The starting design is an antibody Fv placed against a FeoA-like domain-containing protein, of the ferrous iron transporter family, from unclassified Chloroflexota. Nothing here was measured: the structures and the outcomes alike are computed predictions.

Target sequence: MAEDHLRISMSEMTAGEEGVVLEYQRGCMFKSRLASLGFTPGARVSMTQNYGHGPLIVTVRGTLVALGRGEAAKIIVERGH

Starting design: VH: EVQLQESGPSLVKPSQTLSLTCSVTGDSVTSDLWSWIRKFPGNKLEYMGYIKLNGGTVYHPSLKSRISITRDTSKNQYYLQLNSVTTEDTATYYCASTLRYVWGAGTTVTVSS VL: DIVLTQSPATLSVTPGDSVSLSCRASQSVRNSLHWYQQKSHESPRLLIKYNDNLESGIPSRFSGSGSGTDFTLSINSVETEDFGMYFCQQGYRLPLTFGGGTKLEIK

Backbone model:
């Protein structure tokens, strides 16, 4: 179960789920902003709110951050952390 | 810059335990997802498993009953232990970083009586 | 297990030729498809990550394309240092798997 879809975009994480940031996808225009907010490779993240559309609320390094779905779709995370 | 170096025996007898060490420099062994990958004769690659940032492990299902990946933060090393080896475990073994995609030079292990 | 089938098994070319190497997955791996090069007596080197993201330091003559189940590594104007093995690898679903490889050799 958790081994299927192991490395997914952040936009696919469900509320309450934890993961680790691995990479930004090609075409990510937000790398500097995301890095300044703490979304760097190796960072632990927790999904607080994801309704499947619209903005997401993510905890990173103890801070709640609102992300657009386009931004979150470009962050690759590994589940199960 | 991250560098990885495998070490361990080049010859192991069937039924014994294969133990390899990966020495990591340029990064902490707790700052990446550190993997073991092997290449069989005939160029077939197998992703054996990895150790996560939190110390948890993920293993190839066919190896789960006999594989162990561990780490030692004081030595900045991580390890492969593969129990009950057979000649089919003869391969070149690589350690590798997930976040940086860097591989060690590889160490060839032959399983033979 | 997701099977990655690479074709052709061997490509014999002259430096300067342009080539395409195929990797087909038995089920979708989304964009989680990576390409490695391995020359004789060396460890694998990452060329392309996540289908089309060229790794830093890799010459621009290398490019990746495709999606889902059908992926291509292209080398525009092969150079003598490009001969060796090429592997694709998927990171989407456990167990993580590699293709069987394509050998690029001098004609």
């Amino acid at each position: 179960m958790a081994e299927d879809h192991l490395r997914i975009s952040m936009s696919e994480m469900t509320a309450g789920e934890e993961g680790v940031v691995l990479e930004y996808q090609r075409g990510c225009m937000f790398k500097s902003r995301l890095a300044s907010l703490g979304f760097t490779p190796g960072a632990r993240v927790s999904m607080t709110q994801n309704y499947g559309h619209g903005p997401l609320i993510v905890t990173v390094r103890g801070t709640l951050v609102a992300l657009g779905r386009g931004e979150a779709a470009k962050i690759i995370v590994e589940r199960g952390h | 810059e991250v560098q990885l170096q495998e070490s361990g025996p080049s010859l192991v007898k069937p039924s014994q335990t294969l133990s390899l060490t990966c020495s990591v420099t340029g990064d902490s062994v707790t700052s990446d997802l550190w993997s073991w990958i092997r290449k069989f004769p005939g160029n077939k690659l197998e992703y054996m498993g990895y150790i996560k940032l939190n110390g948890g492990t993920v293993y190839h299902p066919s190896l789960k009953s006999r594989i162990s990946i561990t780490r030692d933060t004081s030595k900045n090393q991580y390890y492969l232990q593969l129990n009950s080896v057979t000649t089919e475990d003869t391969a070149t073994y690589y350690c590798a970083s997930t976040l940086r995609y860097v591989w060690g030079a590889g160490t060839t292990v032959t399983v033979s009586s | 297990d997701i099977v990655l089938t690479q074709s052709p098994a061997t490509l014999s070319v002259t430096p300067g030729d342009s080539v395409s190497l195929s990797c087909r997955a038995s089920q979708s791996v989304r964009n989680s498809l990576h390409w490695y090069q391995q020359k004789s007596h060396e460890s694998p080197r990452l060329l392309i990550k996540y289908n089309d993201n060229l790794e830093s330091g890799i010459p621009s003559r290398f490019s990746g394309s495709g999606s889902g189940t059908d992926f291509t590594l292209s080398i525009n104007s092969v150079e003598t240092e490009d001969f060796g093995m090429y592997f694709c690898q998927q990171g989407y679903r456990l167990p993580l798997t590699f293709g069987g490889g394509t050998k690029l050799e001098i004609k």

Binder residues carry the prefix H: (heavy chain) or L: (light chain), and target residues have none. Numbering is sequential along each chain and follows no antibody scheme.

The heavy chain's CDR-H2 meets the target's C-terminal end, with H:Y50 at E78 and H:K52 at G80 and H81. Nearby, H:L53 rests on V20 and G42, and H:L99 on L22 and P41. The light chain's CDR-L3 follows the N-terminal stretch from E3 to L6, while L:Y50 covers E23 and I76. Salt bridges join L:R30 to E12, L:K49 to E23, L:D52 to R26 and L:R93 to D4.

## Trial 1: H:K52T

H:K52 hydrogen-bonds to the backbone of G80 and lies against H81. Relative to the starting design, H:K52T makes the predicted interaction with the target much weaker. The variant cannot be placed reliably on the target. Threonine is short and uncharged, so it probably cannot reach the target's tail as lysine does.

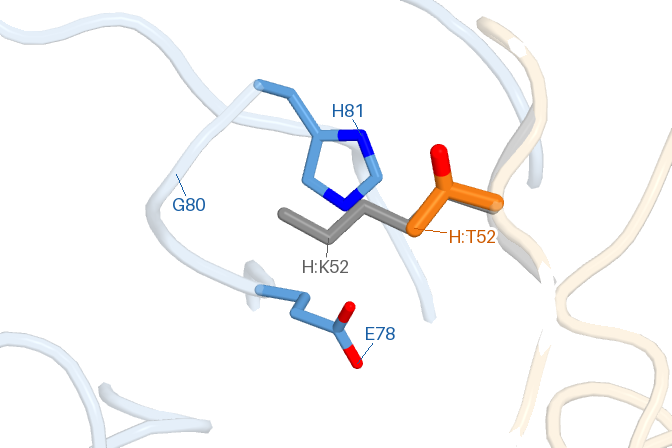
H:K52T laid onto the earlier pose beside E78, G80 and H81, with the old side chain gray, the new one orange and target residues blue. Throughout, dashed lines are the polar contacts of just the one model drawn; the discussion ignores those that don't recur across predictions.

## Trial 2: H:K52Y/L:Y50V/L:G91P

These substitutions replace the same lysine, the tyrosine covering E23 and I76, and a CDR-L3 glycine that grazes R7. Together they greatly weaken the modelled association, and no dependable binding arrangement emerges. Losing a charge, removing an aromatic surface and stiffening a loop could each hurt, but their effects cannot be separated.

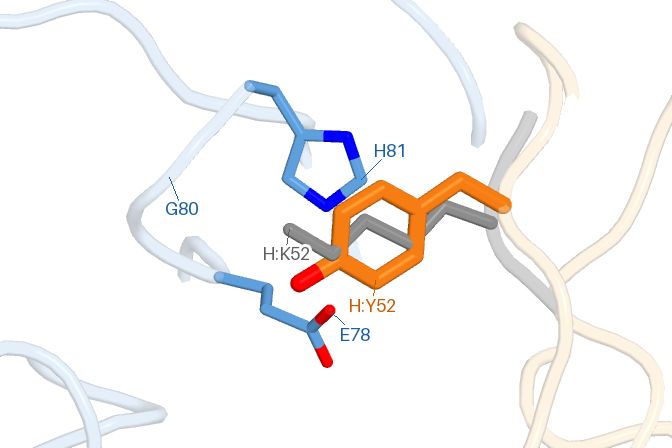
H:K52Y laid onto the earlier pose, with E78, G80 and H81.

## Trial 3: L:L94F

L:L94 sits against E3 and L6, near the target's N-terminus. Predicted affinity following L:L94F turns out lower. The phenylalanine keeps no consistent contact with the target. Both side chains are hydrophobic, so the likely problem is shape, with a rigid ring fitting less well than leucine.

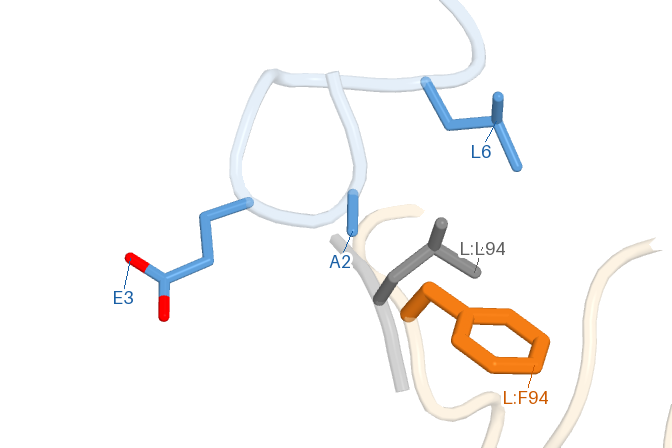
L:L94F with target residues A2, E3 and L6.

## Trial 4: L:N53S

In CDR-L2, L:N53 leans on R26, the arginine that also pairs with L:D52. Shortening it to serine makes the computed interaction weaker. Serine only brushes R26, which suggests that asparagine's extra length helps it support this loop residue.

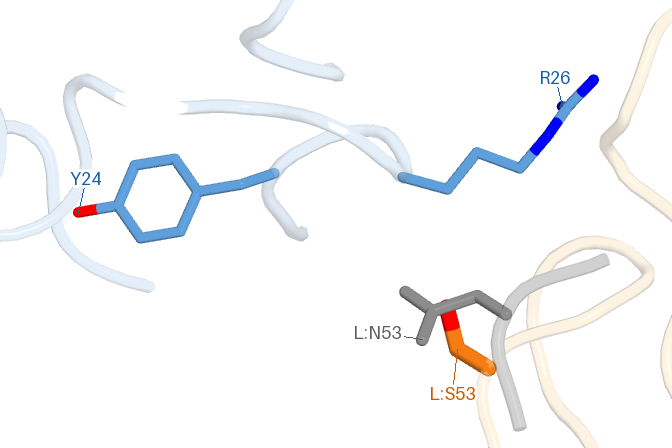
L:N53S with target residues Y24 and R26.

## Trial 5: H:K52R

The lysine that touches G80 and H81 now becomes arginine. This substitution strengthens the predicted association. H:R52 keeps those contacts and adds a salt bridge with E78 and a hydrogen bond to the backbone of R79. Its broad, positively charged guanidinium group can donate hydrogen bonds in several directions, which probably lets it serve the carboxylate and the backbone at once. H:K52R is carried forward.

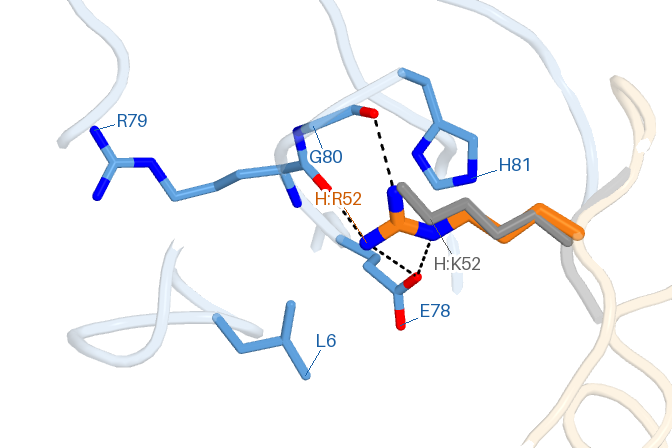
H:K52R with L6 and the target's stretch from E78 to H81.

## Trial 6: L:S32Y

L:S32, in CDR-L1, makes only glancing contact with R7. Against the best design so far, expected affinity following L:S32Y turns out lower. Yet the tyrosine lies against R7 and hydrogen-bonds to its backbone. H:Y101 and L:Y50 also gain hydrogen bonds to E23, and L:R93 meets H5, while L:L94 loses E3. These contacts do not explain the decline, and they show that a richer interface need not be a better one.

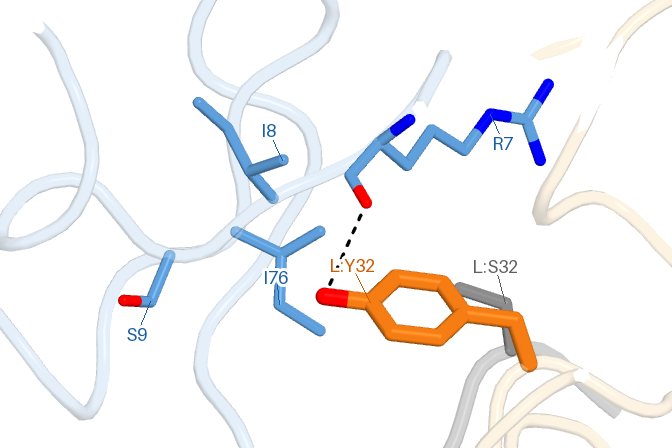
L:S32Y with target residues R7, I8, S9 and I76.

## Trial 7: H:R52Q

H:R52 engages E78, the backbone of R79 and G80, and H81. Exchanging it for glutamine makes the predicted interaction much weaker. Glutamine hydrogen-bonds to E78 and still touches H81, but the salt bridge and backbone bonds are gone. H:L33 picks up E78 and H81, and H:L53 shifts from G42 to H81, while H:L99 loses P41 and L:R93 loses its salt bridge with D4. As with threonine, a neutral polar group seems a poor stand-in for a long, positive side chain.

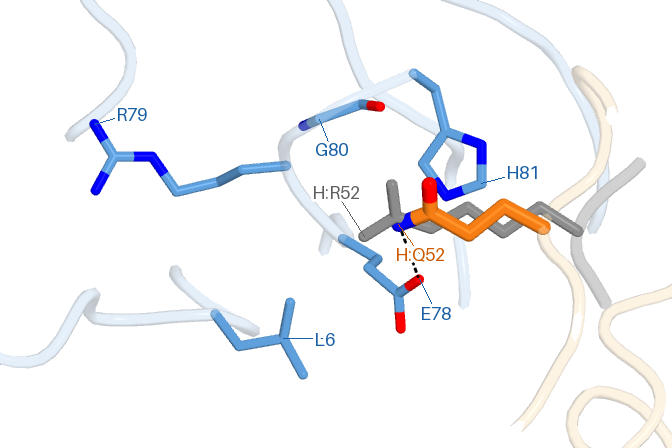
H:R52Q with L6 and the target's stretch from E78 to H81.

## Trial 8: H:T98Y

H:T98, in CDR-H3, just reaches R7. H:T98Y sharply weakens the modelled association, leaving the binder's position on the target uncertain. The large ring may crowd the interface or distort CDR-H3. A residue with little target contact does not necessarily have room to grow.

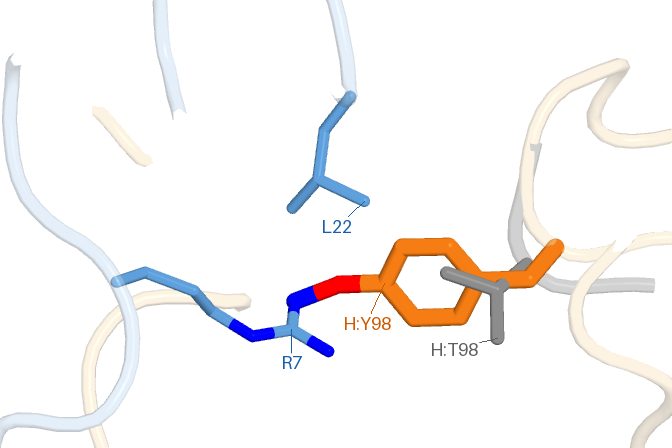
H:T98Y with target residues R7 and L22.

## Trial 9: L:Y92F

L:Y92 rests on H5 and hydrogen-bonds to it, while its backbone pairs with that of L6. Predicted affinity following L:Y92F turns out higher. Phenylalanine gives up the hydrogen bond to H5 but keeps the ring contact and the backbone pairing. One possible reason is that the hydroxyl's bond did not repay the cost of taking it out of water. L:Y92F joins H:K52R in the best design so far.

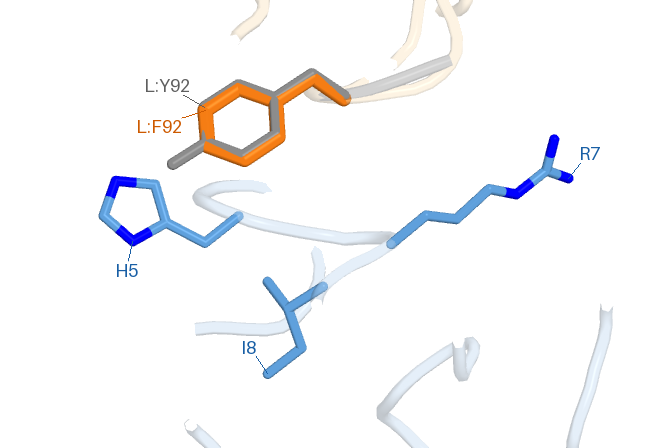
L:Y92F with target residues H5, R7 and I8.

## Trial 10: L:N31G

L:N31 lightly touches Q25 and I76. Removing its side chain makes the computed interaction weaker. Glycine has no lasting target contact, and elsewhere L:K49 and L:N53 lose their close fit against E23 and R26. The asparagine may help position this part of the light chain, and glycine may also loosen CDR-L1.

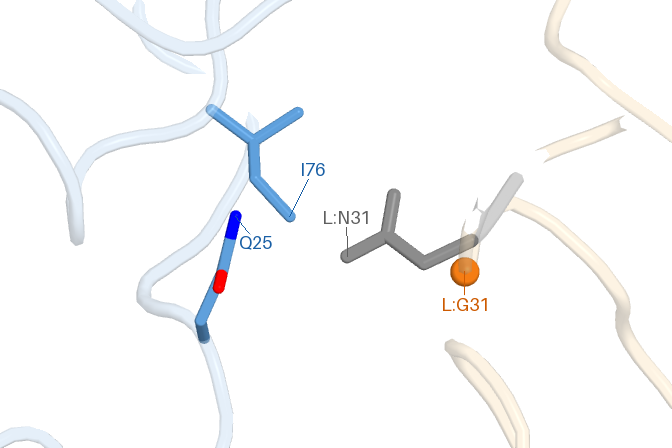
L:N31G with target residues Q25 and I76.

## Trial 11: L:R30G

L:R30 forms a salt bridge with E12, on a target helix. L:R30G weakens the predicted association. Glycine does not engage the target, and no other contact changes are noted, so the lost charge pair is the simplest explanation.

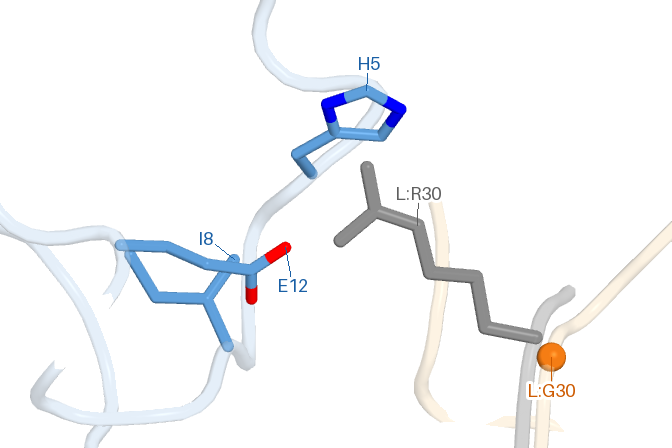
L:R30G with target residues H5, I8 and E12.

## Trial 12: H:L53T/L:D52G/L:L94V

In the best design so far, H:L53 rests on G42, and L:D52 lies against R26 in a salt bridge. L:L94 touches E3 and L6, with a backbone hydrogen bond to E3. Expected affinity following the three substitutions turns out far lower, and the complex has no well-defined arrangement. All three side chains shrink and a charge disappears, but no single change can be blamed.

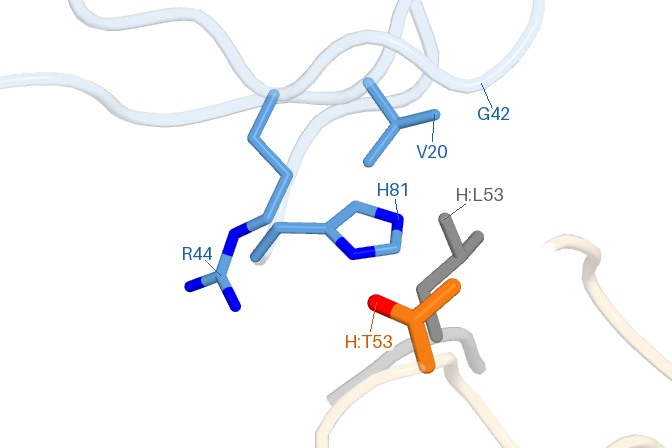
H:L53T laid onto the earlier pose, with V20, G42, R44 and H81.

## Trial 13: L:Y50D

L:Y50 spreads its ring over E23 and I76, both on target strands. Aspartate in its place makes the predicted interaction much weaker, and the variant cannot be positioned with any certainty. It probably suffers both from uncovering the hydrophobic I76 and from bringing a negative charge close to E23.

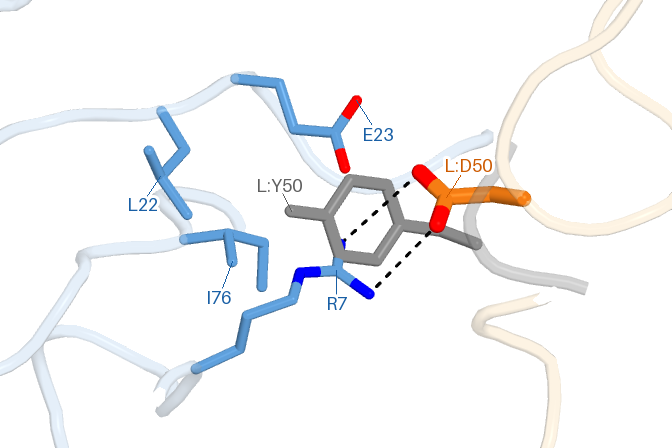
L:Y50D with target residues R7, L22, E23 and I76.

## Trial 14: H:N54T/L:D52F/L:F92R

H:N54 skims R44 and H81, L:D52 pairs with R26, and L:F92 rests on H5 while bonding to the backbone of L6. Changing all three greatly weakens the modelled association, and no trustworthy placement results. Removing the acidic partner of R26 and trading the ring at H5 for a charge are plausible causes, though neither is tested alone.

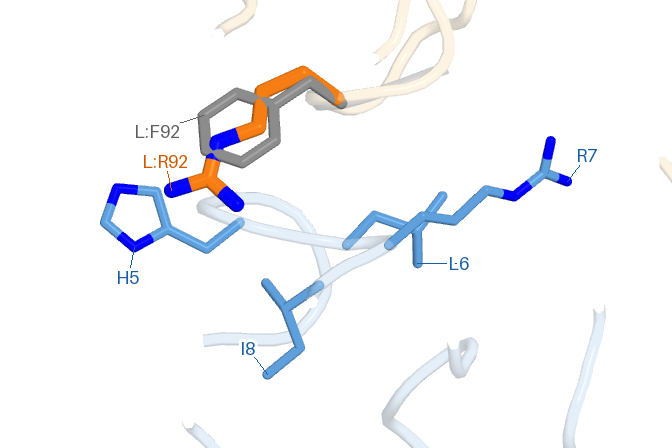
L:F92R laid onto the earlier pose, with H5, L6, R7 and I8.

## Trial 15: H:R52K/L:D52N/L:L94Y

This trial returns the arginine at E78 and the target's tail to lysine, neutralizes the aspartate paired with R26, and replaces the leucine at E3 and L6 with tyrosine. Predicted affinity turns out far lower, with the binding geometry unresolved. Earlier trials favor arginine over lysine at H:52 and leucine over an aromatic ring at L:94, so several penalties may add up. The share due to L:D52N is unknown.

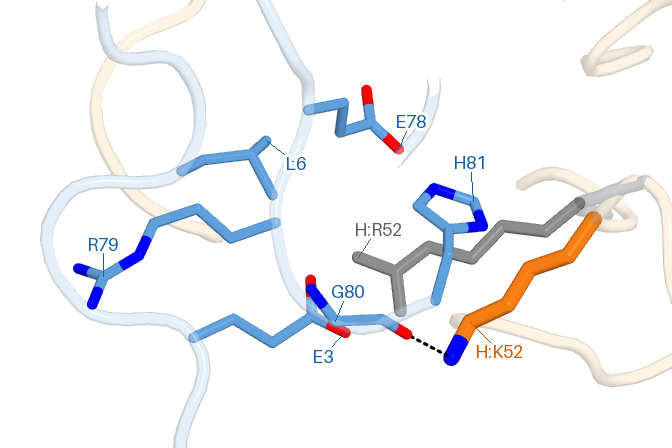
H:R52K with E3, L6 and the target's stretch from E78 to H81.

## Trial 16: H:Y50E

H:Y50 lies against E78 and hydrogen-bonds to it. H:Y50E makes the computed interaction much weaker, and the binder finds no clear seat on the target. Glutamate swaps a ring and a hydrogen-bond donor for a carboxylate that would be expected to repel E78, much like the aspartate placed near E23.

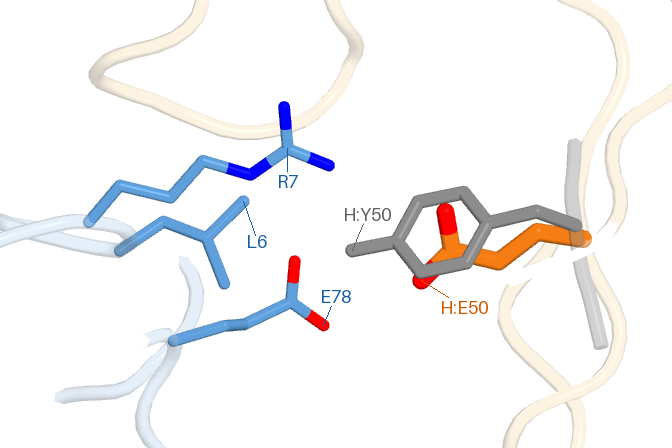
H:Y50E laid onto the earlier pose, with L6, R7 and E78.

## Trial 17: L:R30L

The arginine paired with E12 is now replaced by leucine. This greatly weakens the predicted association. Leucine makes no persistent target contact, H:R52 loses its bond to the backbone of R79, and L:N53 slips off R26. Since glycine also does worse than arginine, the position appears to need charge rather than bulk. The distant losses may reflect a shift of the whole binder.

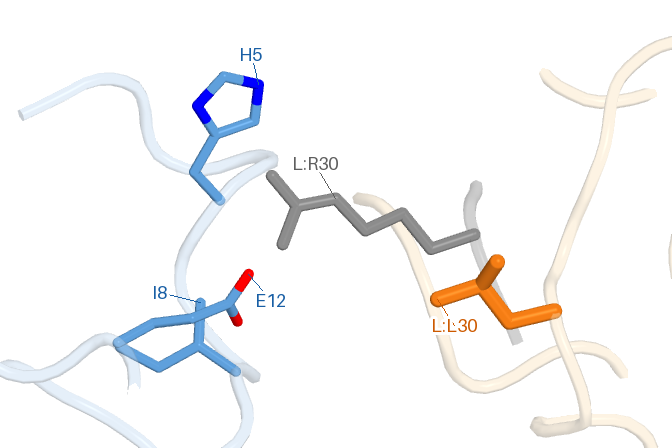
L:R30L with target residues H5, I8 and E12.

## Trial 18: L:S32Y/L:G91L/L:L94M

L:S32 grazes R7, L:G91 grazes L6 and R7, and L:L94 touches E3 and L6, with a backbone bond to E3. Relative to the best design so far, predicted affinity following these substitutions turns out higher.

L:Y32 and L:L91 both press against R7. L:M94 keeps L6 but moves its side-chain contact and backbone bond from E3 to D4. H:L33 and H:R52 close in on E78, and H:V58 on L6. In exchange, H:R52 loses its bond to G80, L:F92 its backbone bond to L6, and L:K49 its close fit against E23.

The larger side chains may enclose R7 while flexible methionine accommodates the neighboring stretch. L:S32Y was unfavorable alone in trial 6, so its effect may depend on its surroundings, or the other changes may outweigh it. The gain belongs to the set, and all three are carried forward.

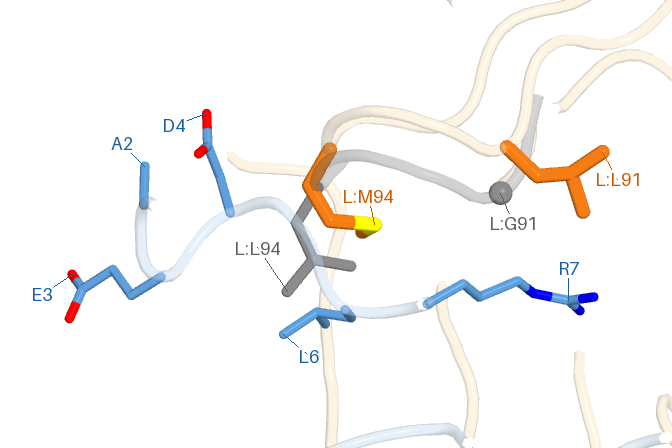
L:L94M and L:G91L with target residues A2, E3, D4, L6 and R7.

## The best design and what the target wants

The best design overall comes from trial 18 and carries H:K52R/L:S32Y/L:G91L/L:Y92F/L:L94M. It is predicted to bind far more strongly than the starting design, with a confidently modelled interface.

Final design: VH: EVQLQESGPSLVKPSQTLSLTCSVTGDSVTSDLWSWIRKFPGNKLEYMGYIRLNGGTVYHPSLKSRISITRDTSKNQYYLQLNSVTTEDTATYYCASTLRYVWGAGTTVTVSS VL: DIVLTQSPATLSVTPGDSVSLSCRASQSVRNYLHWYQQKSHESPRLLIKYNDNLESGIPSRFSGSGSGTDFTLSINSVETEDFGMYFCQQLFRMPLTFGGGTKLEIK

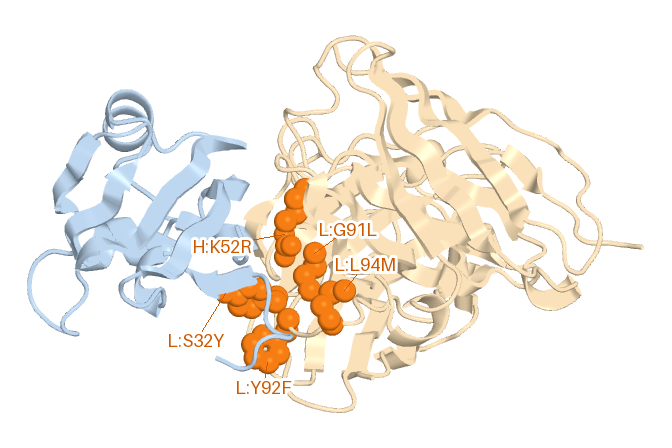
The whole final complex, with the target pale blue, the binder pale orange and the side chains that differ from the start as orange spheres.

The predictions favor positive charges and hydrogen-bond donors opposite the target's glutamates. E78 is best served by arginine at H:52, which also reaches the tail's backbone, together with tyrosine at H:50. E12 wants arginine at L:30. E23 is met by L:K49, H:Y101 and the tyrosine at L:50, which also covers I76.

Along the N-terminal stretch, the predictions favor phenylalanine at L:92 against H5 and, as a group, L:Y32 and L:L91 around R7 with L:M94 at D4 and L6. Asparagines at L:31 and L:53, beside Q25 and R26, do better than the smaller residues tried. The final design also keeps L:D52 at R26, L:R93 at D4, and H:L53 and H:L99 on the nonpolar surface of V20, G42, L22 and P41, though none of these is tested alone.

The predictions argue against acidic side chains facing E23 or E78, neutral ones at H:52 or L:30, and aromatic rings at H:98 or L:94.